The starting design was a 65-residue helical minibinder that laid its second and third helices against a transcriptional repressor from Chengkuizengella. The structures and binding effects described here were all computed, and none was measured.

The target, possibly a single domain of the protein: MSSQLEHALKQLKTSGVRMTPQRHAILSFMLKTHTHPSVDDIFKALGDQFPNMSVATIYNNLKVFLEAGLVRELTFGDGASRFDANVDEHYHAICDDCGKIVDFHSPPLYQIEEIASEKTGFIVKHHRMEVHGTCQQCSEA

The starting binder: SMRARQRRRAREFRRALRRARRRGDPARADRLLEAMLEFFFGGPGDEDLASEEFWELFDLRLEAR

Structure prediction before any mutation:
């Protein structure tokens, strides 16, 4: 937690972000959670602490974190966006049948960045990836 | 006043961070970060001053690591 928090604060400082009680609370929730919350999930989790905080305020803070590289937005089909502060060396597997999201750890797959650079001429800086399929539970039903 | 309390507490954190740096005590620097966050953002106060003082102390804490 402490090294994740330190990294996040460095990134926010570098981005010129002003720290506020609401921003700190949302950041802390995102760094402690092991789930992929939607805006509504965060609203419910922090509502007692901040009864006047709106969904719009939460989303605006998440946009700040997205731009600073502290969270990823996960959008699957027709569902609400979910957010993930675990941006280190892991990827997601998504069940197209039930919507389950499973983390798996792998060293970053840099070969895809090399291929993309070769094919497009971009100076590639980073990538995102997820795989889609059918989870074990759904395949056995 | 709330601003005067904030400035006084910031001076105390500054002294504690400098001590932690001199002693090479990263565990104390980590505890001080948590205390700074709670003080500046866990209660009432001038938010602009809190943000400015927190970022200055955060820089000092990074030097203590």
């Amino acid at each position: 937690m402490s090294s994740q928090l330190e990294h996040a604060l460095k990134q926010l400082k570098t981005s010129g972000v002003r720290m506020t009680p609401q921003r700190h609370a949302i950041l802390s929730f995102m760094l402690k959670t092991h789930t992929h919350p939607s805006v509504d999930d965060i609203f419910k989790a922090l509502g007692d602490q901040f009864p006047n905080m709106s969904v719009a305020t939460i989303y605006n803070n998440l946009k700040v974190f997205l731009e600073a590289g502290l969270v990823r937005e996960l959008t699957f089909g027709d569902g609400a966006s979910r957010f993930d502060a675990n941006v280190d060396e892991h990827y997601h597997a998504i069940c197209d049948d039930c919507g389950k999201i499973v983390d798996f750890h792998s060293p970053p797959l840099y070969q895809i960045e090399e291929i993309a650079s070769e094919k497009t001429g971009f100076i590639v800086k980073h990538h995102r990836m997820e795989v889609h399929g059918t989870c074990q539970q759904c395949s056995e039903a | 006043s709330m601003r005067a309390r904030q400035r006084r507490r910031a001076r105390e954190f500054r002294r504690a961070l400098r001590r932690a740096r001199r002693r090479g005590d990263p565990a104390r620097a980590d505890r001080l970060l948590e205390a700074m966050l709670e003080f500046f953002f866990g209660g009432p106060g001038d938010e602009d001053l809190a943000s400015e003082e927190f970022w200055e102390l955060f820089d000092l804490r990074l030097e203590a690591r």

From binder helix 2, L33 and L37 rested against target L5, L9 and H24, and D30 hydrogen-bonded to target S2. Binder F41 covered target M19, T20, P21 and H24, where a loop runs into a helix. Early in binder helix 3, E47 touched target P21, D48 paired with target R18, and S51 hydrogen-bonded to the backbone of target M19. Further along, binder F54, W55 and F58 gathered around target L9, while binder L62 lay against target E6 and K10. Salt bridges joined binder D59 to target K13, and binder R61 and R65 to target E6.

Every substitution below was in the binder, and each variant was built on and compared with the best design so far, the template.

For the S51D and R61Y variant, predicted binding to the target improved greatly. Binder D51 kept the serine's hydrogen bond to the target M19 backbone, and it also lay against target R18 and formed a salt bridge with it. A carboxylate suits a spot that offers both backbone and an arginine. Binder Y61 traded the old salt bridge with target E6 for a hydrogen bond and packing against the same residue. Binder L33 and L37 picked up target L5 and L9 respectively, although binder W55 lost a hydrogen bond to the target V17 backbone. Either substitution could have driven the gain, and both went into the new template.

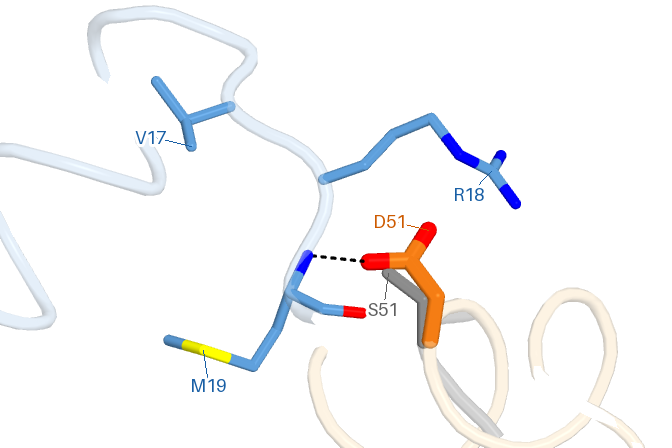
Binder S51D beside target V17, R18 and M19, with the old side chain in gray, the new one in orange and target residues in blue. Only one of the repeated predictions is pictured each time, with dashes for its possible hydrogen bonds; a bond that most other predictions lack is treated as absent in the text.

Given E34W and D48E, the next variant was expected to fall far short of the template in binding the target. In helix 2, binder E34 had only grazed target M1, whereas the tryptophan spread over target M1, L5 and K32. Binder E38 also gained a hydrogen bond to target H24. At binder position 48, however, the longer glutamate gave up the salt bridge and hardly reached target R18. Perhaps the added surface could not pay for that loss, or the bulky tryptophan carried a cost of its own. Neither was kept.

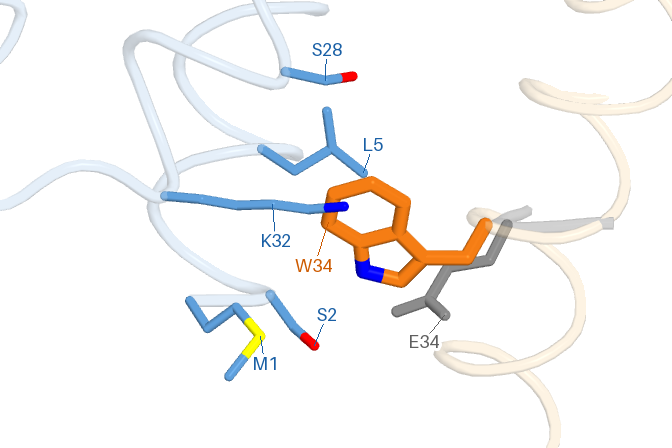
Binder E34W with target M1, S2, L5, S28 and K32.

I'd call D48E with W55F a heavy loser for predicted binding. This time binder E48 held the salt bridge to target R18, so the extra methylene did not always break it. Binder W55 had stretched across target L9, L12, K13 and M19, but the smaller phenylalanine reached only K13 of these, and binder L33 came off target L5. I suspect the uncovered hydrophobic patch, though D48E had now appeared in two poor variants and could not be cleared.

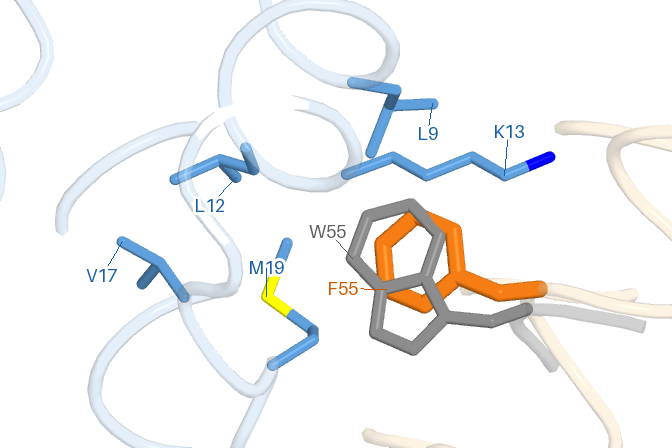
Binder W55F among target L9, L12, K13, V17 and M19.

The variant carrying L33V and D51L was classed as reducing computed affinity. The shorter valine left target L5 and L9 and touched target M1 instead. Binder L51 lay along target R18, M19 and T20, but a hydrocarbon side chain could supply neither the salt bridge nor the backbone hydrogen bond. Binder L37 also lost its hold on target L5, L9 and H24. Binder W55 regained its bond to target V17 and binder F58 reached target M1, apparently too little to compensate, and the template stood.

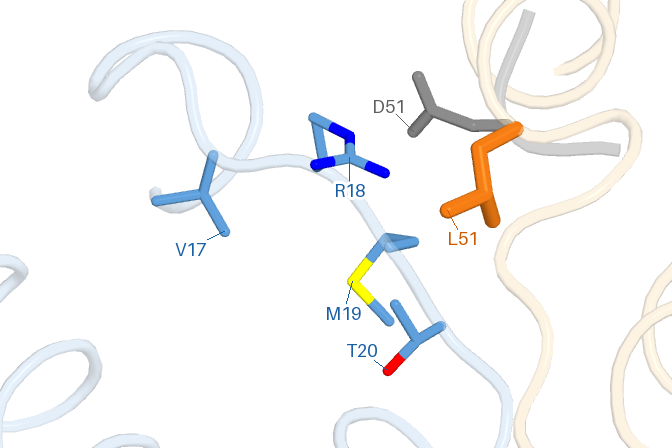
Binder D51L alongside target V17, R18, M19 and T20.

In the F41Y and R65Y variant, modelled recognition of the target was far poorer. In the template, binder F41 had sat on target M19, T20, P21 and H24, and the terminal R65 had paired with target E6. The variant could not be placed reliably, so its contacts are unknown. A hydroxyl in a snug hydrophobic site could be costly, as could the loss of a charge pair.

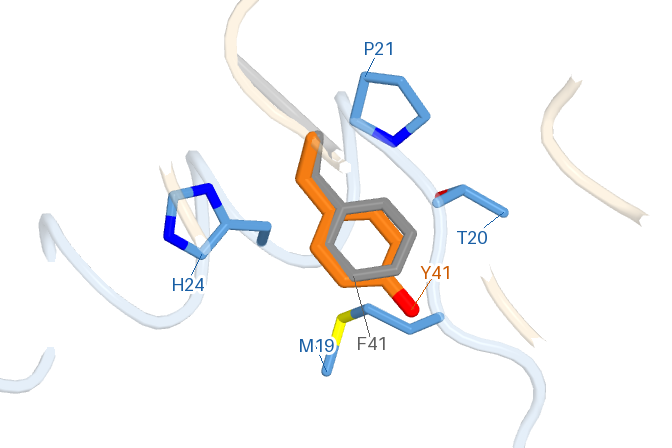
Binder F41Y, overlaid on the earlier design's pose, with target M19, T20, P21 and H24.

For the E47Q and F54I variant, binding probably deteriorated a great deal, going by the prediction. Both positions lie in helix 3, where E47 had touched target P21 and F54 had touched target L9. Glutamine keeps glutamate's shape without its charge, while isoleucine replaces a flat ring with a shorter, branched group. No trustworthy arrangement of the complex emerged to show which mattered.

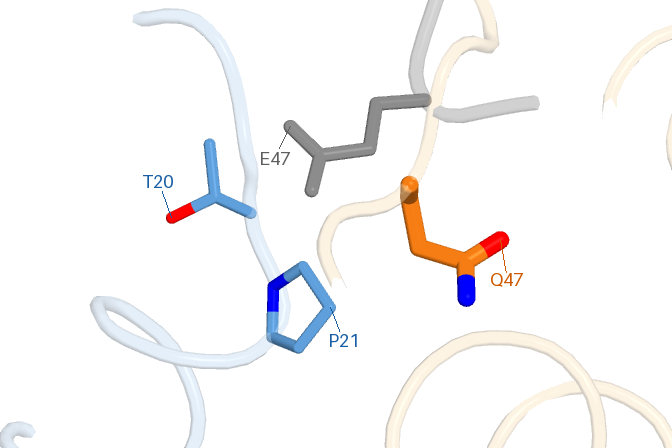
Binder E47Q near target T20 and P21.

With F58Y and R65E, the variant was expected to bind much less well than the template. Binder F58 had leaned on target L9 and K10, and a tyrosine would need room and a partner for its hydroxyl. R65E put a negative charge where the binder had paired with target E6. Repulsion is plausible, and both variants that had removed R65 fared badly, but each had a second substitution and neither gave a dependable structure.

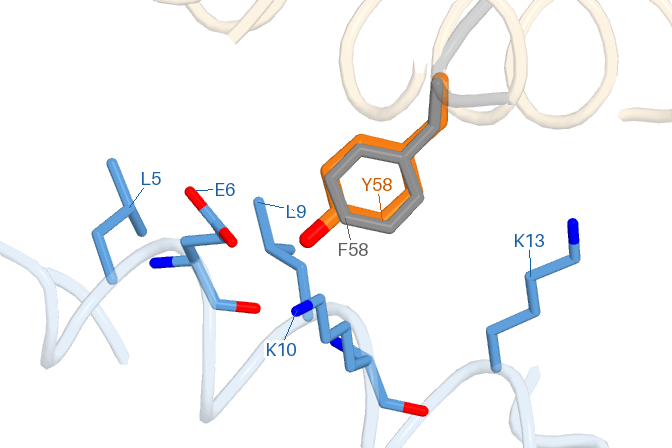
Binder F58Y, superposed on the earlier design's pose, with target L5, E6, L9, K10 and K13.

I'd count L37Q with F41I as a large predicted loss for binding. These neighbours on helix 2 had together covered the target from L5 and L9 across to P21 and H24. Glutamine brought a polar amide to that stretch, and isoleucine took away the aromatic ring. The binder's placement was uncertain, so weaker hydrophobic packing is only my inference.

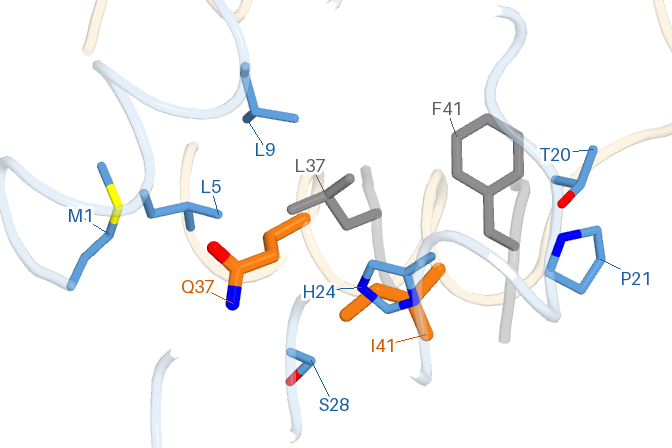
Binder F41I and L37Q, laid onto the earlier design's pose, with target residues including L5, L9, T20, P21 and H24.

The R7L and E53L variant was classed as enhancing predicted affinity. Neither position 7 in binder helix 1 nor position 53 in helix 3 kept any consistent contact with the target, before or after. The only new feature at the interface was binder D30 coming close to target E6, a like-charge approach that hardly explains a gain. Leucine favors helices and might have steadied the binder's own fold, but that is conjecture. Both substitutions joined the template.

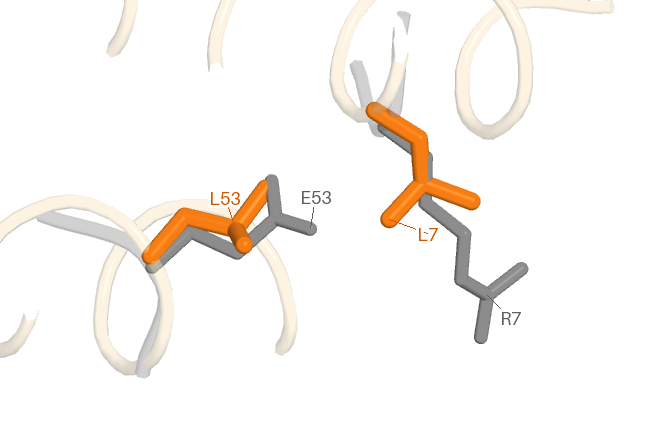
Binder R7L and E53L, with no target residue near enough to draw.

In the W55V and R65P variant, recognition of the target was computed to be much poorer, and no credible binding mode was found. Valine is far too small to span target L9, L12, K13 and M19 as the tryptophan had, and proline cannot make the salt bridge to target E6. Both losses fitted the earlier results at these positions, without separating their costs.

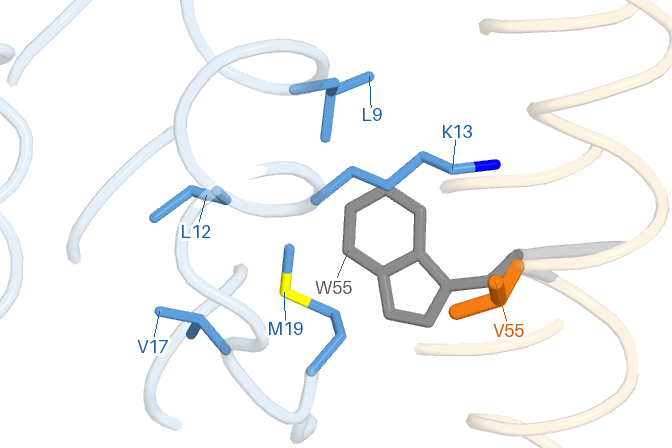
Binder W55V, overlaid on the earlier design's pose, with target L9, L12, K13, V17 and M19.

For the E12A and M36I variant, predicted binding persisted more or less unchanged. These positions, in binder helices 1 and 2, made no lasting contact with the target in either form. The binder seemed to tolerate the pair, but with nothing gained it was not carried forward.

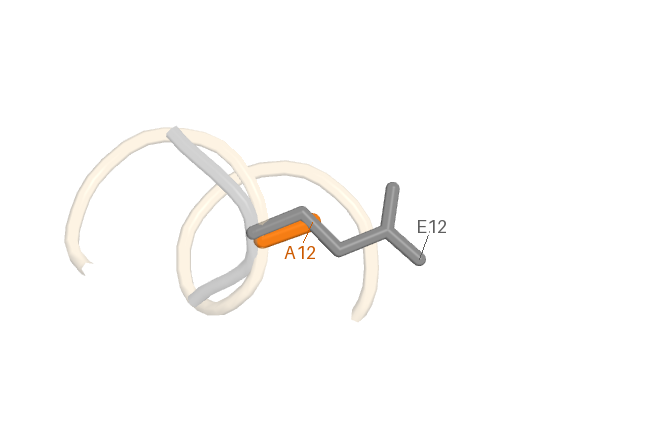
Binder E12A, with no target residue close enough to show.

Given R18E and E52R, the variant was expected to roughly equal the template in binding. These were opposite charge reversals in binder helices 1 and 3, and neither the old nor the new side chains engaged the target steadily. That probably explains why such drastic chemistry counted for so little, and the template was retained.

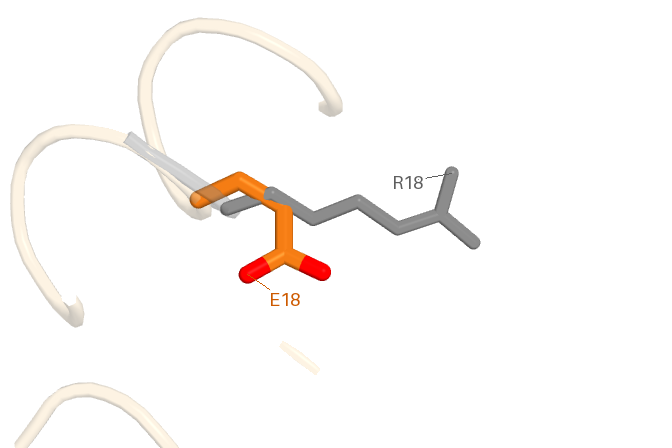
Binder R18E, with no target residue within drawing range.

I'd call A4R with R28A about neutral for predicted binding. The pair added an arginine to binder helix 1 and removed one from helix 2, leaving the net charge alone. Neither site had a regular partner on the target before or after, and neither substitution was adopted.

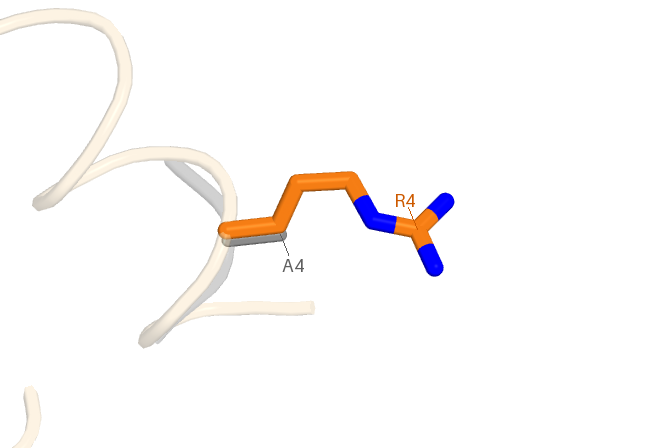
Binder A4R, with no target residue nearby to display.

The F41L and E47S variant came out as strongly affinity-reducing in the prediction. Binder L41 still touched target M19 and H24 but no longer covered target T20 and P21. Binder S47 found a hydrogen bond to target R18 while giving up the glutamate's contact with target P21, so both substitutions withdrew from that proline. Binder D30 and L33 also slipped off target S2 and L5. My reading is that a new hydrogen bond was poor compensation for the lost packing.

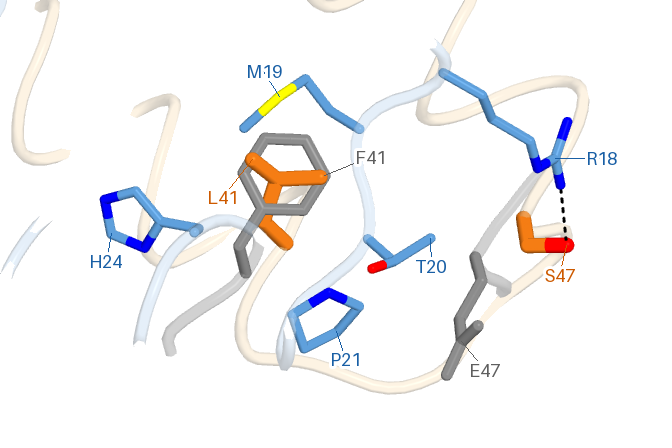
Binder F41L and E47S with target R18, M19, T20, P21 and H24.

In the E34Q and W55F variant, predicted recognition fell sharply. Binder E34 had merely brushed target M1 and L5, whereas W55 had been well seated on the patch around target L12 and M19. The complex was too uncertain to read new contacts from. Since W55F had now done badly with two different companions, it was the likelier cause, although it was never tried alone.

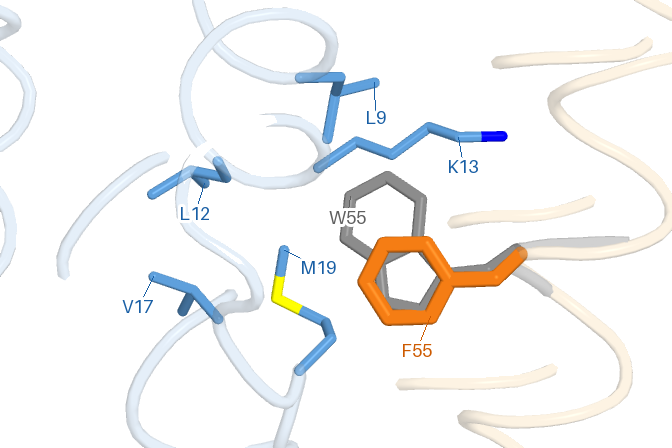
Binder W55F, set onto the earlier design's pose, with target L9, L12, K13, V17 and M19.

For the L37H and D51W variant, modelled binding deteriorated severely. Histidine put a polar ring where leucine had met target L5, L9 and H24. Tryptophan put a large indole where a small carboxylate had fitted against target R18 and the M19 backbone. Mismatched polarity and crowding are both reasonable guesses, but the binder found no well-defined position in which to check them.

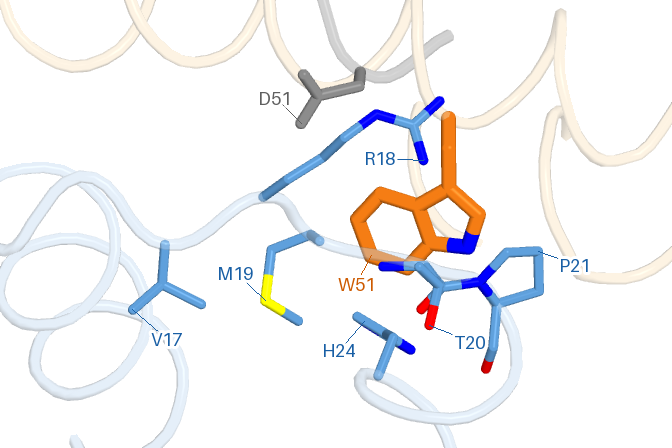
Binder D51W with target V17, R18, M19, T20, P21 and H24.

Given L37R and E47K, the variant was expected to trail the template by a wide margin. Binder R37 kept target L5 and hydrogen-bonded to target S28, but abandoned target L9 and H24. Binder K47 still lay on target P21, while binder D30 and L33 lost target S2 and L5. As with glutamine and histidine, a polar residue at binder position 37 seemed a poor replacement for leucine, and added positive charge may also have been unwelcome in the region of target R18.

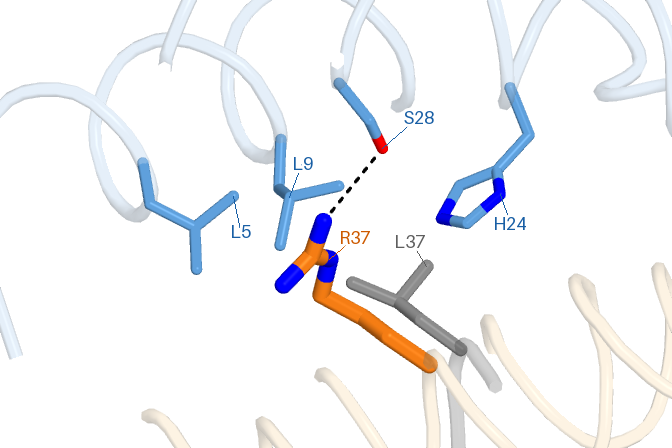
Binder L37R with target L5, L9, H24 and S28.

The best design overall therefore carried R7L, S51D, E53L and R61Y. It was predicted to bind far better than the starting design, with a confidently modelled interface.

Its sequence: SMRARQLRRAREFRRALRRARRRGDPARADRLLEAMLEFFFGGPGDEDLADELFWELFDLYLEAR

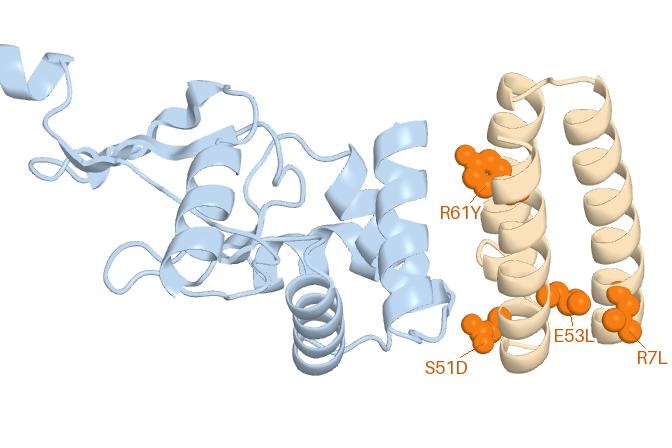
The whole final complex, with the target in pale blue, the binder in pale orange and the side chains that differ from the start as orange spheres.

The predictions favored a binder that covered the target's hydrophobic surface fully. That meant leucines at binder positions 33 and 37 against target L5 and L9, phenylalanine at 41 over target M19 through P21 and H24, and tryptophan at 55 spanning target L9, L12, K13 and M19, flanked by binder F54 and F58. Around this core they favored aspartates at binder 48 and 51 for target R18 and the adjacent backbone, binder E47 beside target P21, binder D59 opposite target K13, and binder Y61 and R65 at target E6. Away from the interface, the leucine pair at binder 7 and 53 helped for reasons the contacts did not reveal.

Because substitutions always came in pairs, these individual preferences remain inferences. On that footing, the predictions argued against shrinking binder residues 33, 41, 54 or 55, making 37 polar, adding a hydroxyl at 41 or 58, lengthening D48, putting a hydrophobic side chain at 51, or giving up the charges at 47 and 65.